A binder for this site had to cover a surface that mixed aromatic and aliphatic side chains with exposed arginines, burying the nonpolar groups without leaving charges unpartnered. The target was a PadR N-terminal domain-containing transcription regulator from unclassified Chloroflexota, and the binder was a 72-residue helical miniprotein. All structures and binding outcomes described here were computed by a prediction model, not measured.

Target sequence: MEPFVMVLLAGGATHGYAIVGELAQLGITNGAVDVGQVYRTLRDLEEAGLVRSSWTTGTGPARRDYELTDGGHAALDEWGAVMKERARLVAEFEARYLEVVAVRRRQAT

Starting binder sequence: SANEEFNRIALGLLALIDEFRRAGRLKEAIEAARMLIEETREQRKETGDDVYDMYLDDLEALLKEIEREAAA

Folding the sequences together gives this model.
């Protein structure tokens, strides 16, 4: 949950409800997105100093904006490296599996 | 479960709010936002979980934003 919340915030999502909607569209959970868990994640990230929130009171109604702190961006970069390695491992598995299939097809002929 | 039902209803209402706003159907968007606020208040009461106070704050701000759009 945390890396996806952080990457969505870095990508321009600024409201908690936008995070909820974007997570639901990504389909990264096996079930429906849990609104309570999303907001607990936002609170936990804020308590850890990785996210901050503020009320914007410009020309319109007040709204709460979330953003990554400098520490949040650093933590997201660490997650970026982790996710890059995971993607490499998935590609390696796929390549090896395709060779297994090809060998089994040749042996069946 | 009551939690799974809340999340299904909440995600459905959030999608309707977005759809109504894009279509310029701002009165329907306001109604959907008010329904979502009411459902979330009930979830807050039933669970006792104060993370829903954060969500309610954001939803109230969303409602005011749509109301401003409807008045423009």
């Amino acid at each position: 949950m945390e890396p996806f919340v952080m990457v969505l915030l870095a990508g321009g999502a600024t409201h908690g409800y936008a995070i909820v909607g974007e997570l639901a569209q990504l389909g990264i959970t096996n079930g429906a997105v849990d609104v309570g868990q999303v907001y607990r994640t936002l609170r936990d990230l804020e308590e850890a100093g990785l996210v901050r929130s503020s009320w914007t009171t410009g020309t319109g109604p007040a709204r709460r904006d979330y953003e990554l702190t400098d520490g949040g961006h650093a933590a997201l970069d660490e997650w970026g490296a982790v996710m890059k390695e995971r993607a490499r491992l998935v590609a390696e598995f796929e390549a090896r599996y395709l060779e297994v299939v090809a060998v089994r097809r040749r042996q069946a002929t | 479960s009551a939690n799974e039902e809340f999340n299904r209803i909440a995600l459905g209402l959030l999608a309707l709010i977005d759809e109504f706003r894009r279509a310029g159907r701002l009165k329907e968007a306001i109604e959907a936002a008010r329904m979502l606020i009411e459902e979330t208040r009930e979830q807050r009461k039933e669970t006792g979980d104060d993370v829903y106070d954060m969500y309610l704050d954001d939803l109230e701000a969303l409602l005011k934003e749509i109301e401003r759009e409807a008045a423009a």

Binder helix 1 lay against target Tyr17, Ala24 and residues 32–35. Helix 3 ran across target Tyr39, Arg43, Trp55 and Arg64 to the loop at residues 59–62. Each step introduced mutations into the parent, the best binder up to that point.

## Step 1: positions 66 and 68

p.Ile66Leu/p.Arg68Glu rendered the binder neither more nor less potent in the prediction. Binder position 66 made no steady target contact with either side chain. Glu68 still touched target Pro61 but gave up the arginine's packing on Gly60 and hydrogen bond to the Thr59 backbone, suggesting that these contributed little.

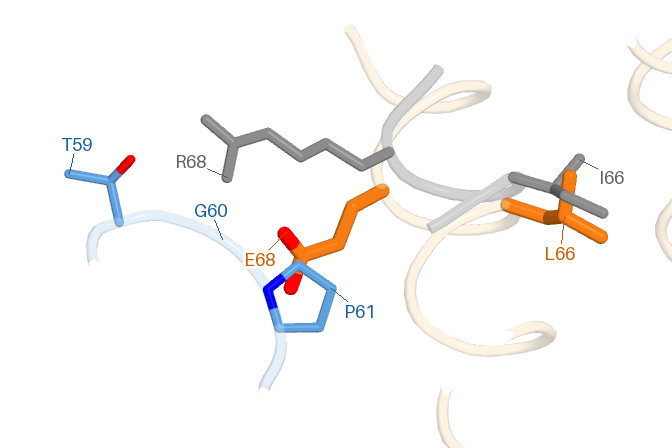
Close-up of p.Ile66Leu/p.Arg68Glu with target Thr59, Gly60 and Pro61, showing old side chains in gray, new ones in orange and target residues in blue. Dashes in these pictures mark polar contacts in a single prediction; a bond that most other predictions lack is treated as absent in the text.

## Step 2: positions 10 and 62

p.Ala10Met/p.Leu62Arg destabilized the modelled complex. Met10 packed on target Val20 and Val35, where alanine had only grazed Val35, but binder Leu11 lost target Val33. Arg62 kept leucine's contact with target Tyr17 and added a hydrogen bond. Crowding at position 10 or a charge beside the ring may have outweighed these gains.

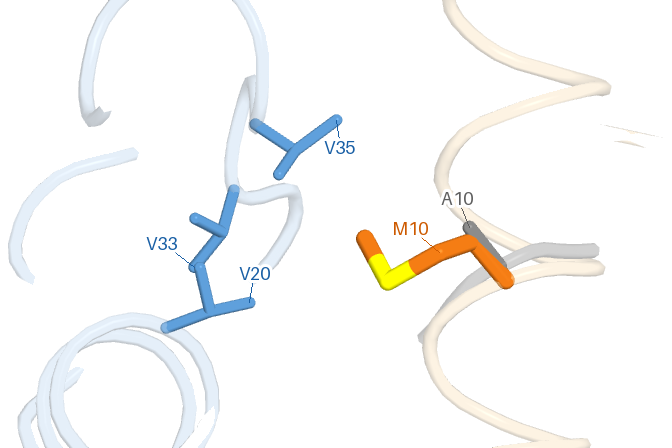
Close-up of p.Ala10Met with target Val20, Val33 and Val35.

## Step 3: positions 50 and 65

Carrying p.Asp50His/p.Glu65Ile, the binder was predicted to be about as strong as the parent. His50 forfeited the salt bridge to target Arg43, while Ile65 packed on target Pro61 and Arg63, improving on glutamate's faint contacts. The changes were either minor or offsetting.

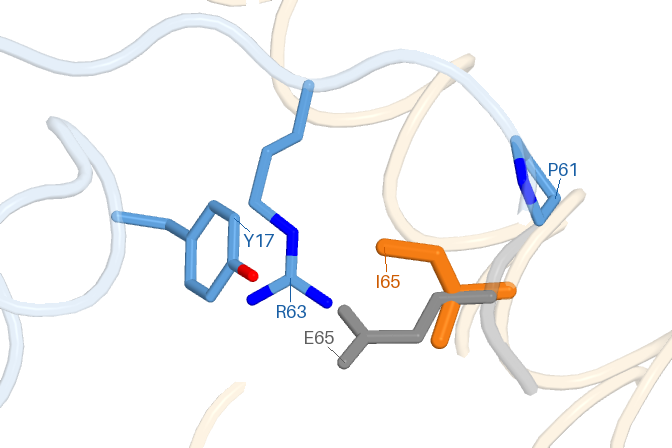
Close-up of p.Glu65Ile with target Tyr17, Pro61 and Arg63.

## Step 4: positions 10 and 54

p.Ala10Gln/p.Met54Trp yielded a binder expected to grip less firmly than the parent. Trp54 retained methionine's contacts with target Tyr39 and Arg43 and reached Tyr66. Gln10 packed on target Val35, but binder Leu11 again lost target Val33, hinting that longer side chains at position 10 disturbed their neighbor.

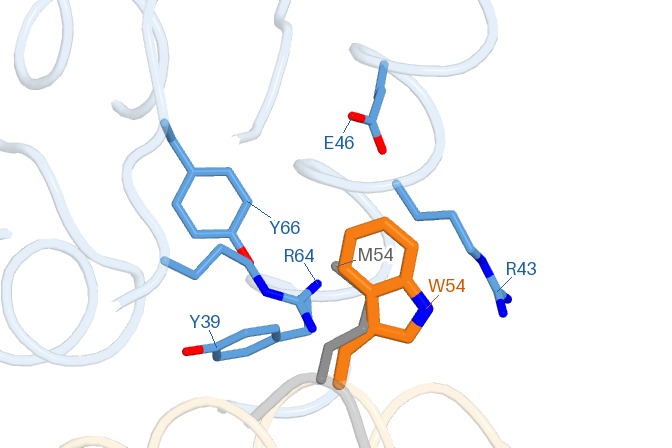
Close-up of p.Met54Trp with target Tyr39, Arg43 and Tyr66.

## Step 5: positions 58 and 62

p.Asp58Val/p.Leu62Ile rendered the binder far less potent in the prediction. The model could not place it reliably, so its contacts were unknown. Valine could reproduce neither Asp58's hydrogen bond to target Tyr39 nor its salt bridge to Arg64. Both new residues were also β-branched, which helices tend to disfavor.

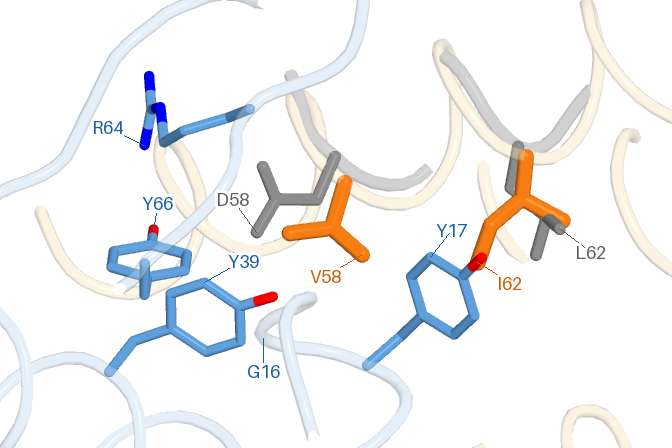
Close-up of p.Asp58Val/p.Leu62Ile, laid onto the parent's pose, with target Tyr17, Tyr39 and Arg64.

## Step 6: positions 64 and 65

p.Lys64Thr/p.Glu65Gly left the computed stability of the complex essentially unchanged. Thr64 lost lysine's packing on target Pro61, which Gly65, like glutamate, merely brushed. Binder Ala61 also left target Arg63. These peripheral contacts appeared dispensable.

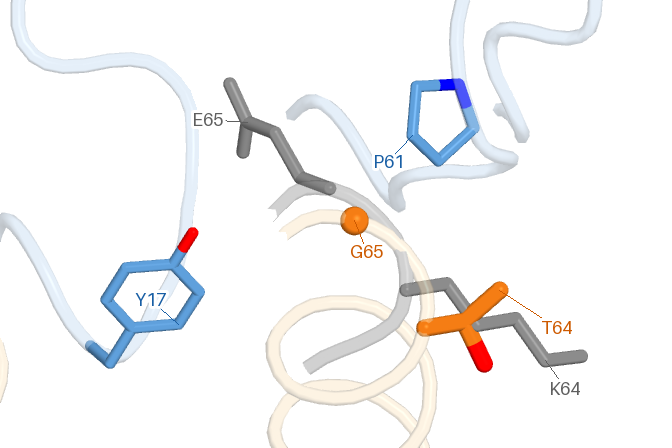
Close-up of p.Lys64Thr/p.Glu65Gly with target Tyr17 and Pro61.

## Step 7: positions 11 and 58

Carrying p.Leu11Phe/p.Asp58Ser, the binder was predicted to be far weaker than the parent. Phe11 added target Val20 and Val35 to leucine's contacts with Ala24, Ala32 and Val33, although binder Leu14 lost target Tyr17. Ser58 still hydrogen-bonded to target Tyr39, but the salt bridges from binder positions 57 and 58 to target Arg64 both vanished. Together with step 5, this suggested a need for Asp58, though neither step isolated it.

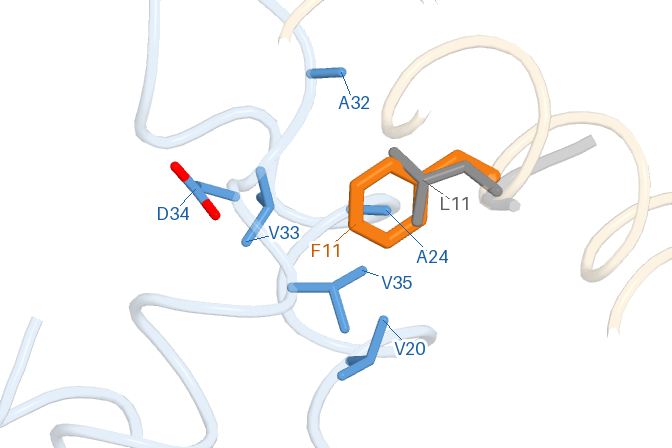
Close-up of p.Leu11Phe with target Val20, Ala24, Ala32, Val33 and Val35.

## Step 8: positions 11 and 55

p.Leu11Phe/p.Tyr55Ile yielded a binder with a looser predicted grip than the parent's. This time Phe11 packed only on target Ala24. Ile55 kept target Val35 and Tyr39 but lacked tyrosine's contact with Tyr17, and binder Phe6 lost target Val35. The altered shapes probably fitted this nonpolar patch less well.

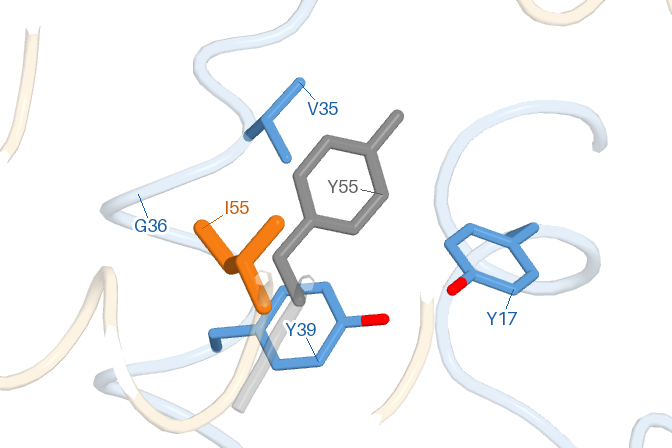
Close-up of p.Tyr55Ile with target Tyr17, Val35 and Tyr39.

## Step 9: positions 55 and 57

p.Tyr55Phe/p.Asp57Glu rendered the binder more potent in the prediction, and this variant became the parent. Phe55 kept target Val35 and Tyr39 and, like Ile55, lost Tyr17. Glu57 preserved aspartate's packing on target Trp55 and salt bridge to Arg64, and the backbone of binder Met54 gained a hydrogen bond to that arginine. Removing a hydroxyl from nonpolar surroundings or lengthening the acidic side chain could each have helped.

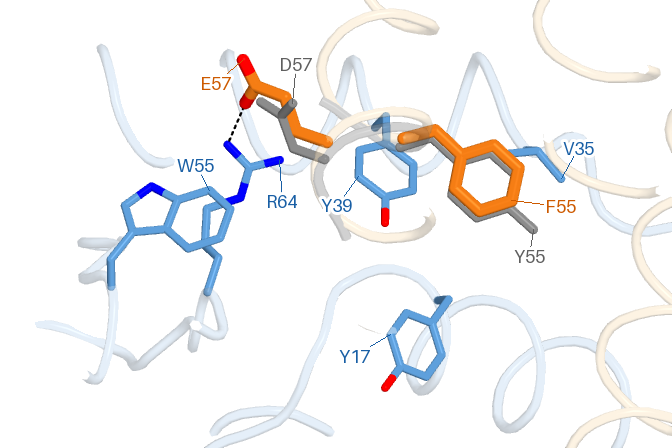
Close-up of p.Tyr55Phe/p.Asp57Glu with target Tyr17, Val35, Tyr39, Trp55 and Arg64.

## Step 10: positions 51 and 64

p.Val51Ile/p.Lys64Ala left the modelled complex about as stable as before. Ile51 stayed on target Tyr39 and Arg40 and exchanged Gly36 for Arg43, apparently an even trade. Ala64 lost target Pro61, again without evident cost.

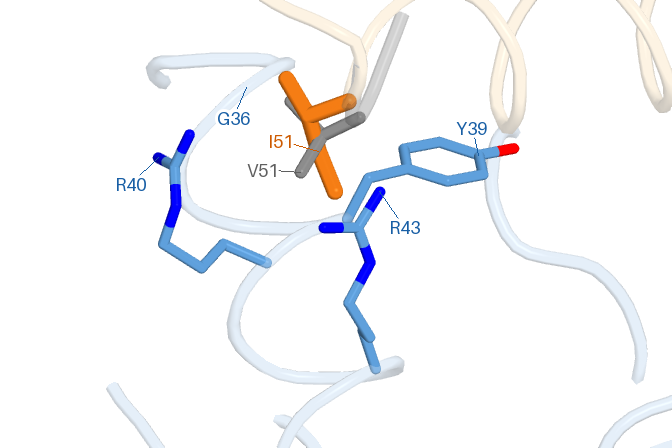
Close-up of p.Val51Ile with target Gly36, Tyr39, Arg40 and Arg43.

## Step 11: positions 57 and 62

Carrying p.Glu57Arg/p.Leu62Asn, the binder was predicted to be weaker than the parent. Arg57 still packed on target Trp55 but set a positive charge beside Arg64, which lost its bonds to binder positions 54, 57 and 58. Repulsion was a plausible cause. Asn62 added hydrogen bonds to target Tyr17 and Arg63, but as in step 2, a polar replacement for leucine accompanied a decline.

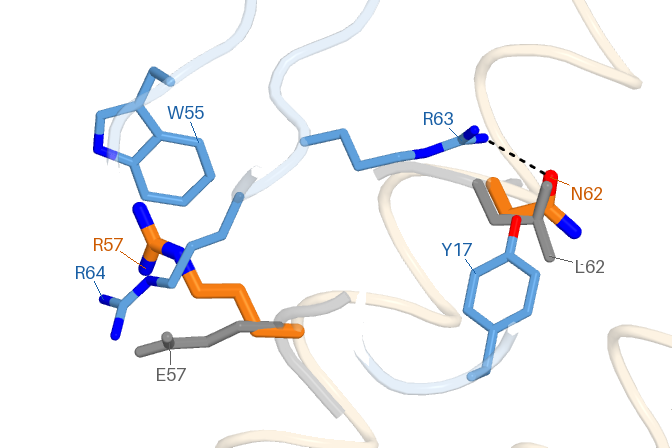
Close-up of p.Glu57Arg/p.Leu62Asn with target Tyr17, Trp55, Arg63 and Arg64.

## Step 12: positions 64 and 68

p.Lys64Arg/p.Arg68Met yielded a binder expected to grip about as firmly as the parent. The binder's new Arg64 only skimmed target Pro61 and Ala62, while Met68 kept target Pro61 and lost Gly60. Flexible side chains seemed largely interchangeable beside this loop.

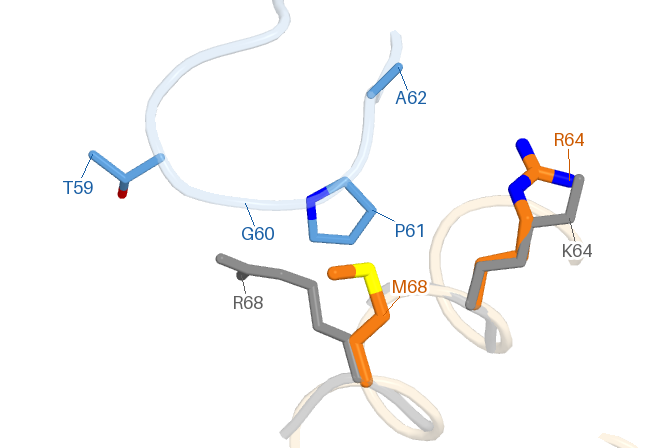
Close-up of p.Lys64Arg/p.Arg68Met with target Gly60, Pro61 and Ala62.

## Step 13: positions 61 and 68

p.Ala61Trp/p.Arg68Leu made the binder neither more nor less potent in the prediction. Where alanine had made only light contacts, Trp61 packed on target Tyr17, Pro61 and Arg63 and hydrogen-bonded to the Pro61 backbone. However, Leu68 largely withdrew from the loop, and target Arg64 lost its hydrogen bond to binder Met54 and salt bridge to Asp58. Gains and losses may have cancelled.

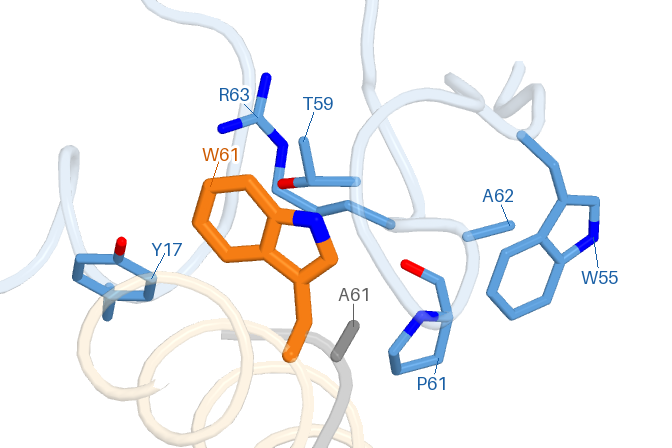
Close-up of p.Ala61Trp with target Tyr17, Pro61 and Arg63.

## Step 14: positions 55 and 61

p.Phe55Tyr/p.Ala61Leu destabilized the predicted complex. The restored Tyr55 regained target Tyr17, and Leu61 packed on target Trp55 and Arg63. These added contacts did not explain the decline. It was consistent with a preference for Phe55, although Leu61 could also have been responsible.

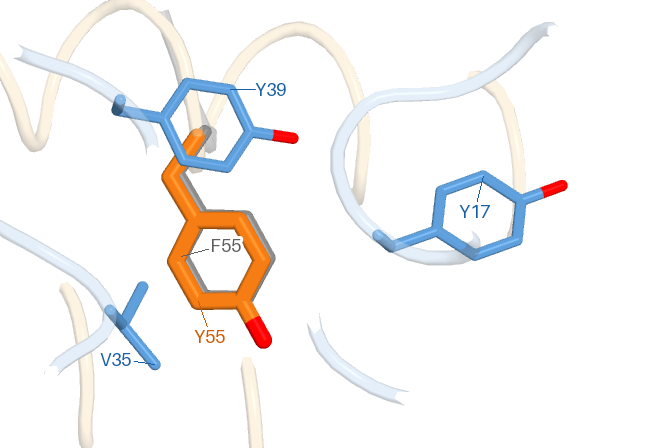
Close-up of p.Phe55Tyr with target Tyr17, Val35 and Tyr39.

## Step 15: positions 51 and 65

Carrying p.Val51Ile/p.Glu65Tyr, the binder was predicted to differ little from the parent. Ile51 repeated its exchange of target Gly36 for Arg43. Tyr65 packed on target Arg63, which glutamate had only grazed, but binder Arg21 now lay near that like charge, possibly offsetting any benefit.

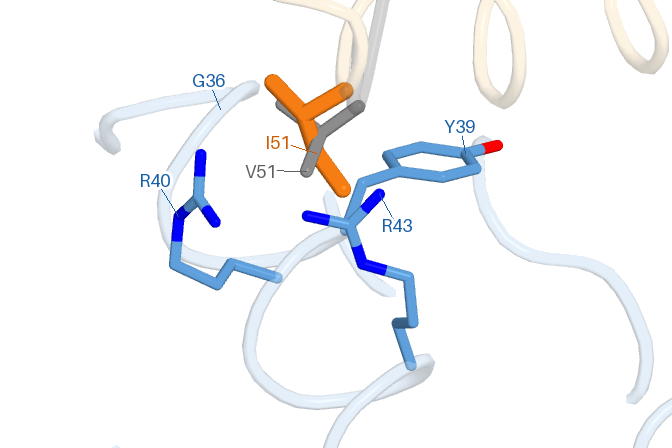
Close-up of p.Val51Ile with target Gly36, Tyr39, Arg40 and Arg43.

## Step 16: positions 11 and 51

p.Leu11Ile/p.Val51Tyr yielded a binder modelled as gripping less firmly than the parent. Ile11 lost the contact that leucine made with target Val20 in this parent. Tyr51 touched the same target residues as the tolerated Ile51, but the hydrogen bond from binder Met54 to target Arg64 disappeared. Branching at position 11 or bulk at 51 may have impaired the fit.

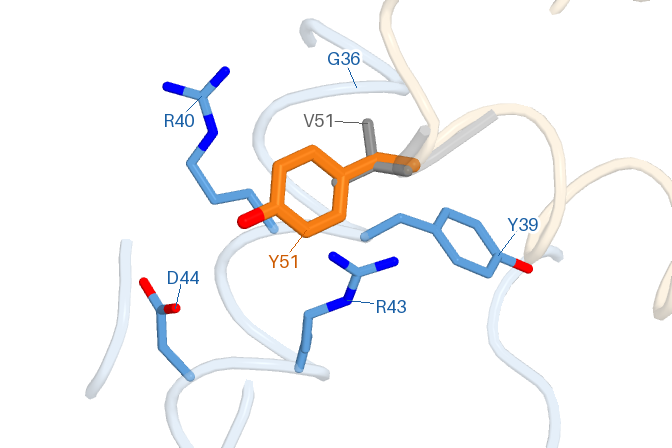
Close-up of p.Val51Tyr with target Gly36, Tyr39, Arg40 and Arg43.

## Step 17: positions 65 and 68

p.Glu65Tyr/p.Arg68Trp raised the binder's predicted potency, and this variant became the parent. Tyr65 packed on target Gly60, Pro61 and Arg63, while Trp68 added Thr59 to arginine's contacts with Gly60 and Pro61. Binder Ala61 also settled against target Trp55 and Arg63. Flat rings can lie closely on proline and on backbone exposed by glycine. Because Tyr65 had brought no gain in step 15, the benefit probably came from Trp68 or from the two rings together.

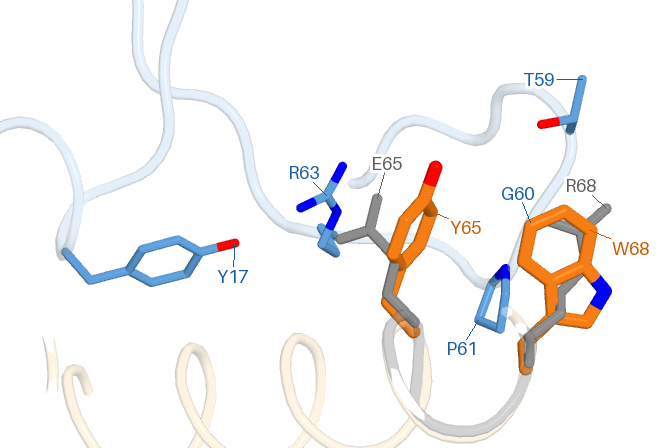
Close-up of p.Glu65Tyr/p.Arg68Trp with target Thr59, Gly60, Pro61 and Arg63.

## Step 18: positions 6 and 57

p.Phe6Tyr/p.Glu57Leu left the computed stability of the complex about the same, and the parent was retained. Tyr6 packed on target Val35 as phenylalanine had. Leu57 kept target Trp55 but lost the salt bridge to Arg64, while binder Asp58 gained a hydrogen bond to target Tyr66. An acid at position 57 thus seemed optional in this parent.

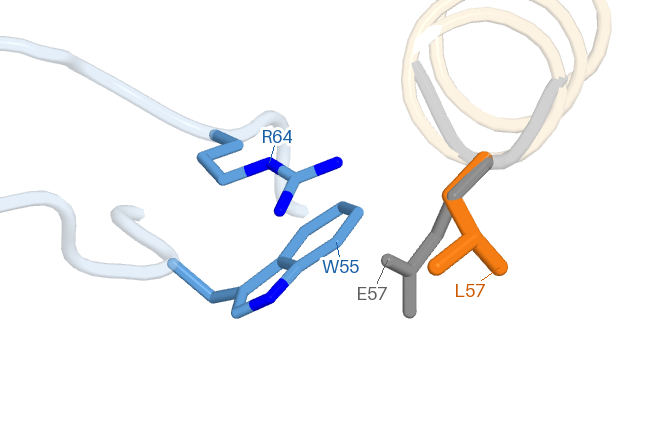
Close-up of p.Glu57Leu with target Trp55 and Arg64.

## The resulting binder

The best design, from step 17, carried p.Tyr55Phe/p.Asp57Glu/p.Glu65Tyr/p.Arg68Trp. It was predicted to bind far better than the starting design, with a confidently modelled interface.

Final binder sequence: SANEEFNRIALGLLALIDEFRRAGRLKEAIEAARMLIEETREQRKETGDDVYDMFLEDLEALLKYIEWEAAA

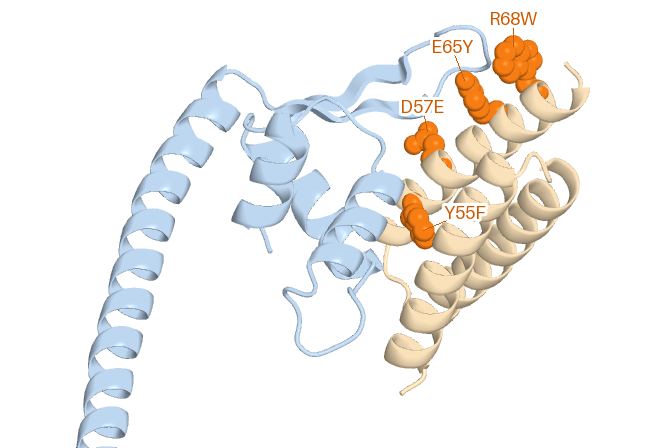
The whole final complex, with the target in pale blue, the binder in pale orange and side chains that differ from the start as orange spheres.

Because mutations came in pairs, preferences at single positions remained inferences. The predictions favored a nonpolar center, with binder Leu11 on target Ala24, Ala32 and Val33, Met54 and Phe55 on target Tyr39, and Leu62 on target Tyr17. Beside it they favored Asp58, bonded to target Tyr39 and Arg64, with glutamate or leucine at position 57 against target Trp55. At the target's Thr59–Pro61 loop, they favored the aromatic pair Tyr65 and Trp68. Binder position 51 accepted valine or isoleucine, and position 64 tolerated varied side chains.

The predictions argued against enlarging binder Ala10, reshaping Leu11, placing bulky rings at 51 or 54, introducing polar residues at 62, or setting a positive charge beside target Arg64. The largest predicted losses came when binder Asp58 was replaced.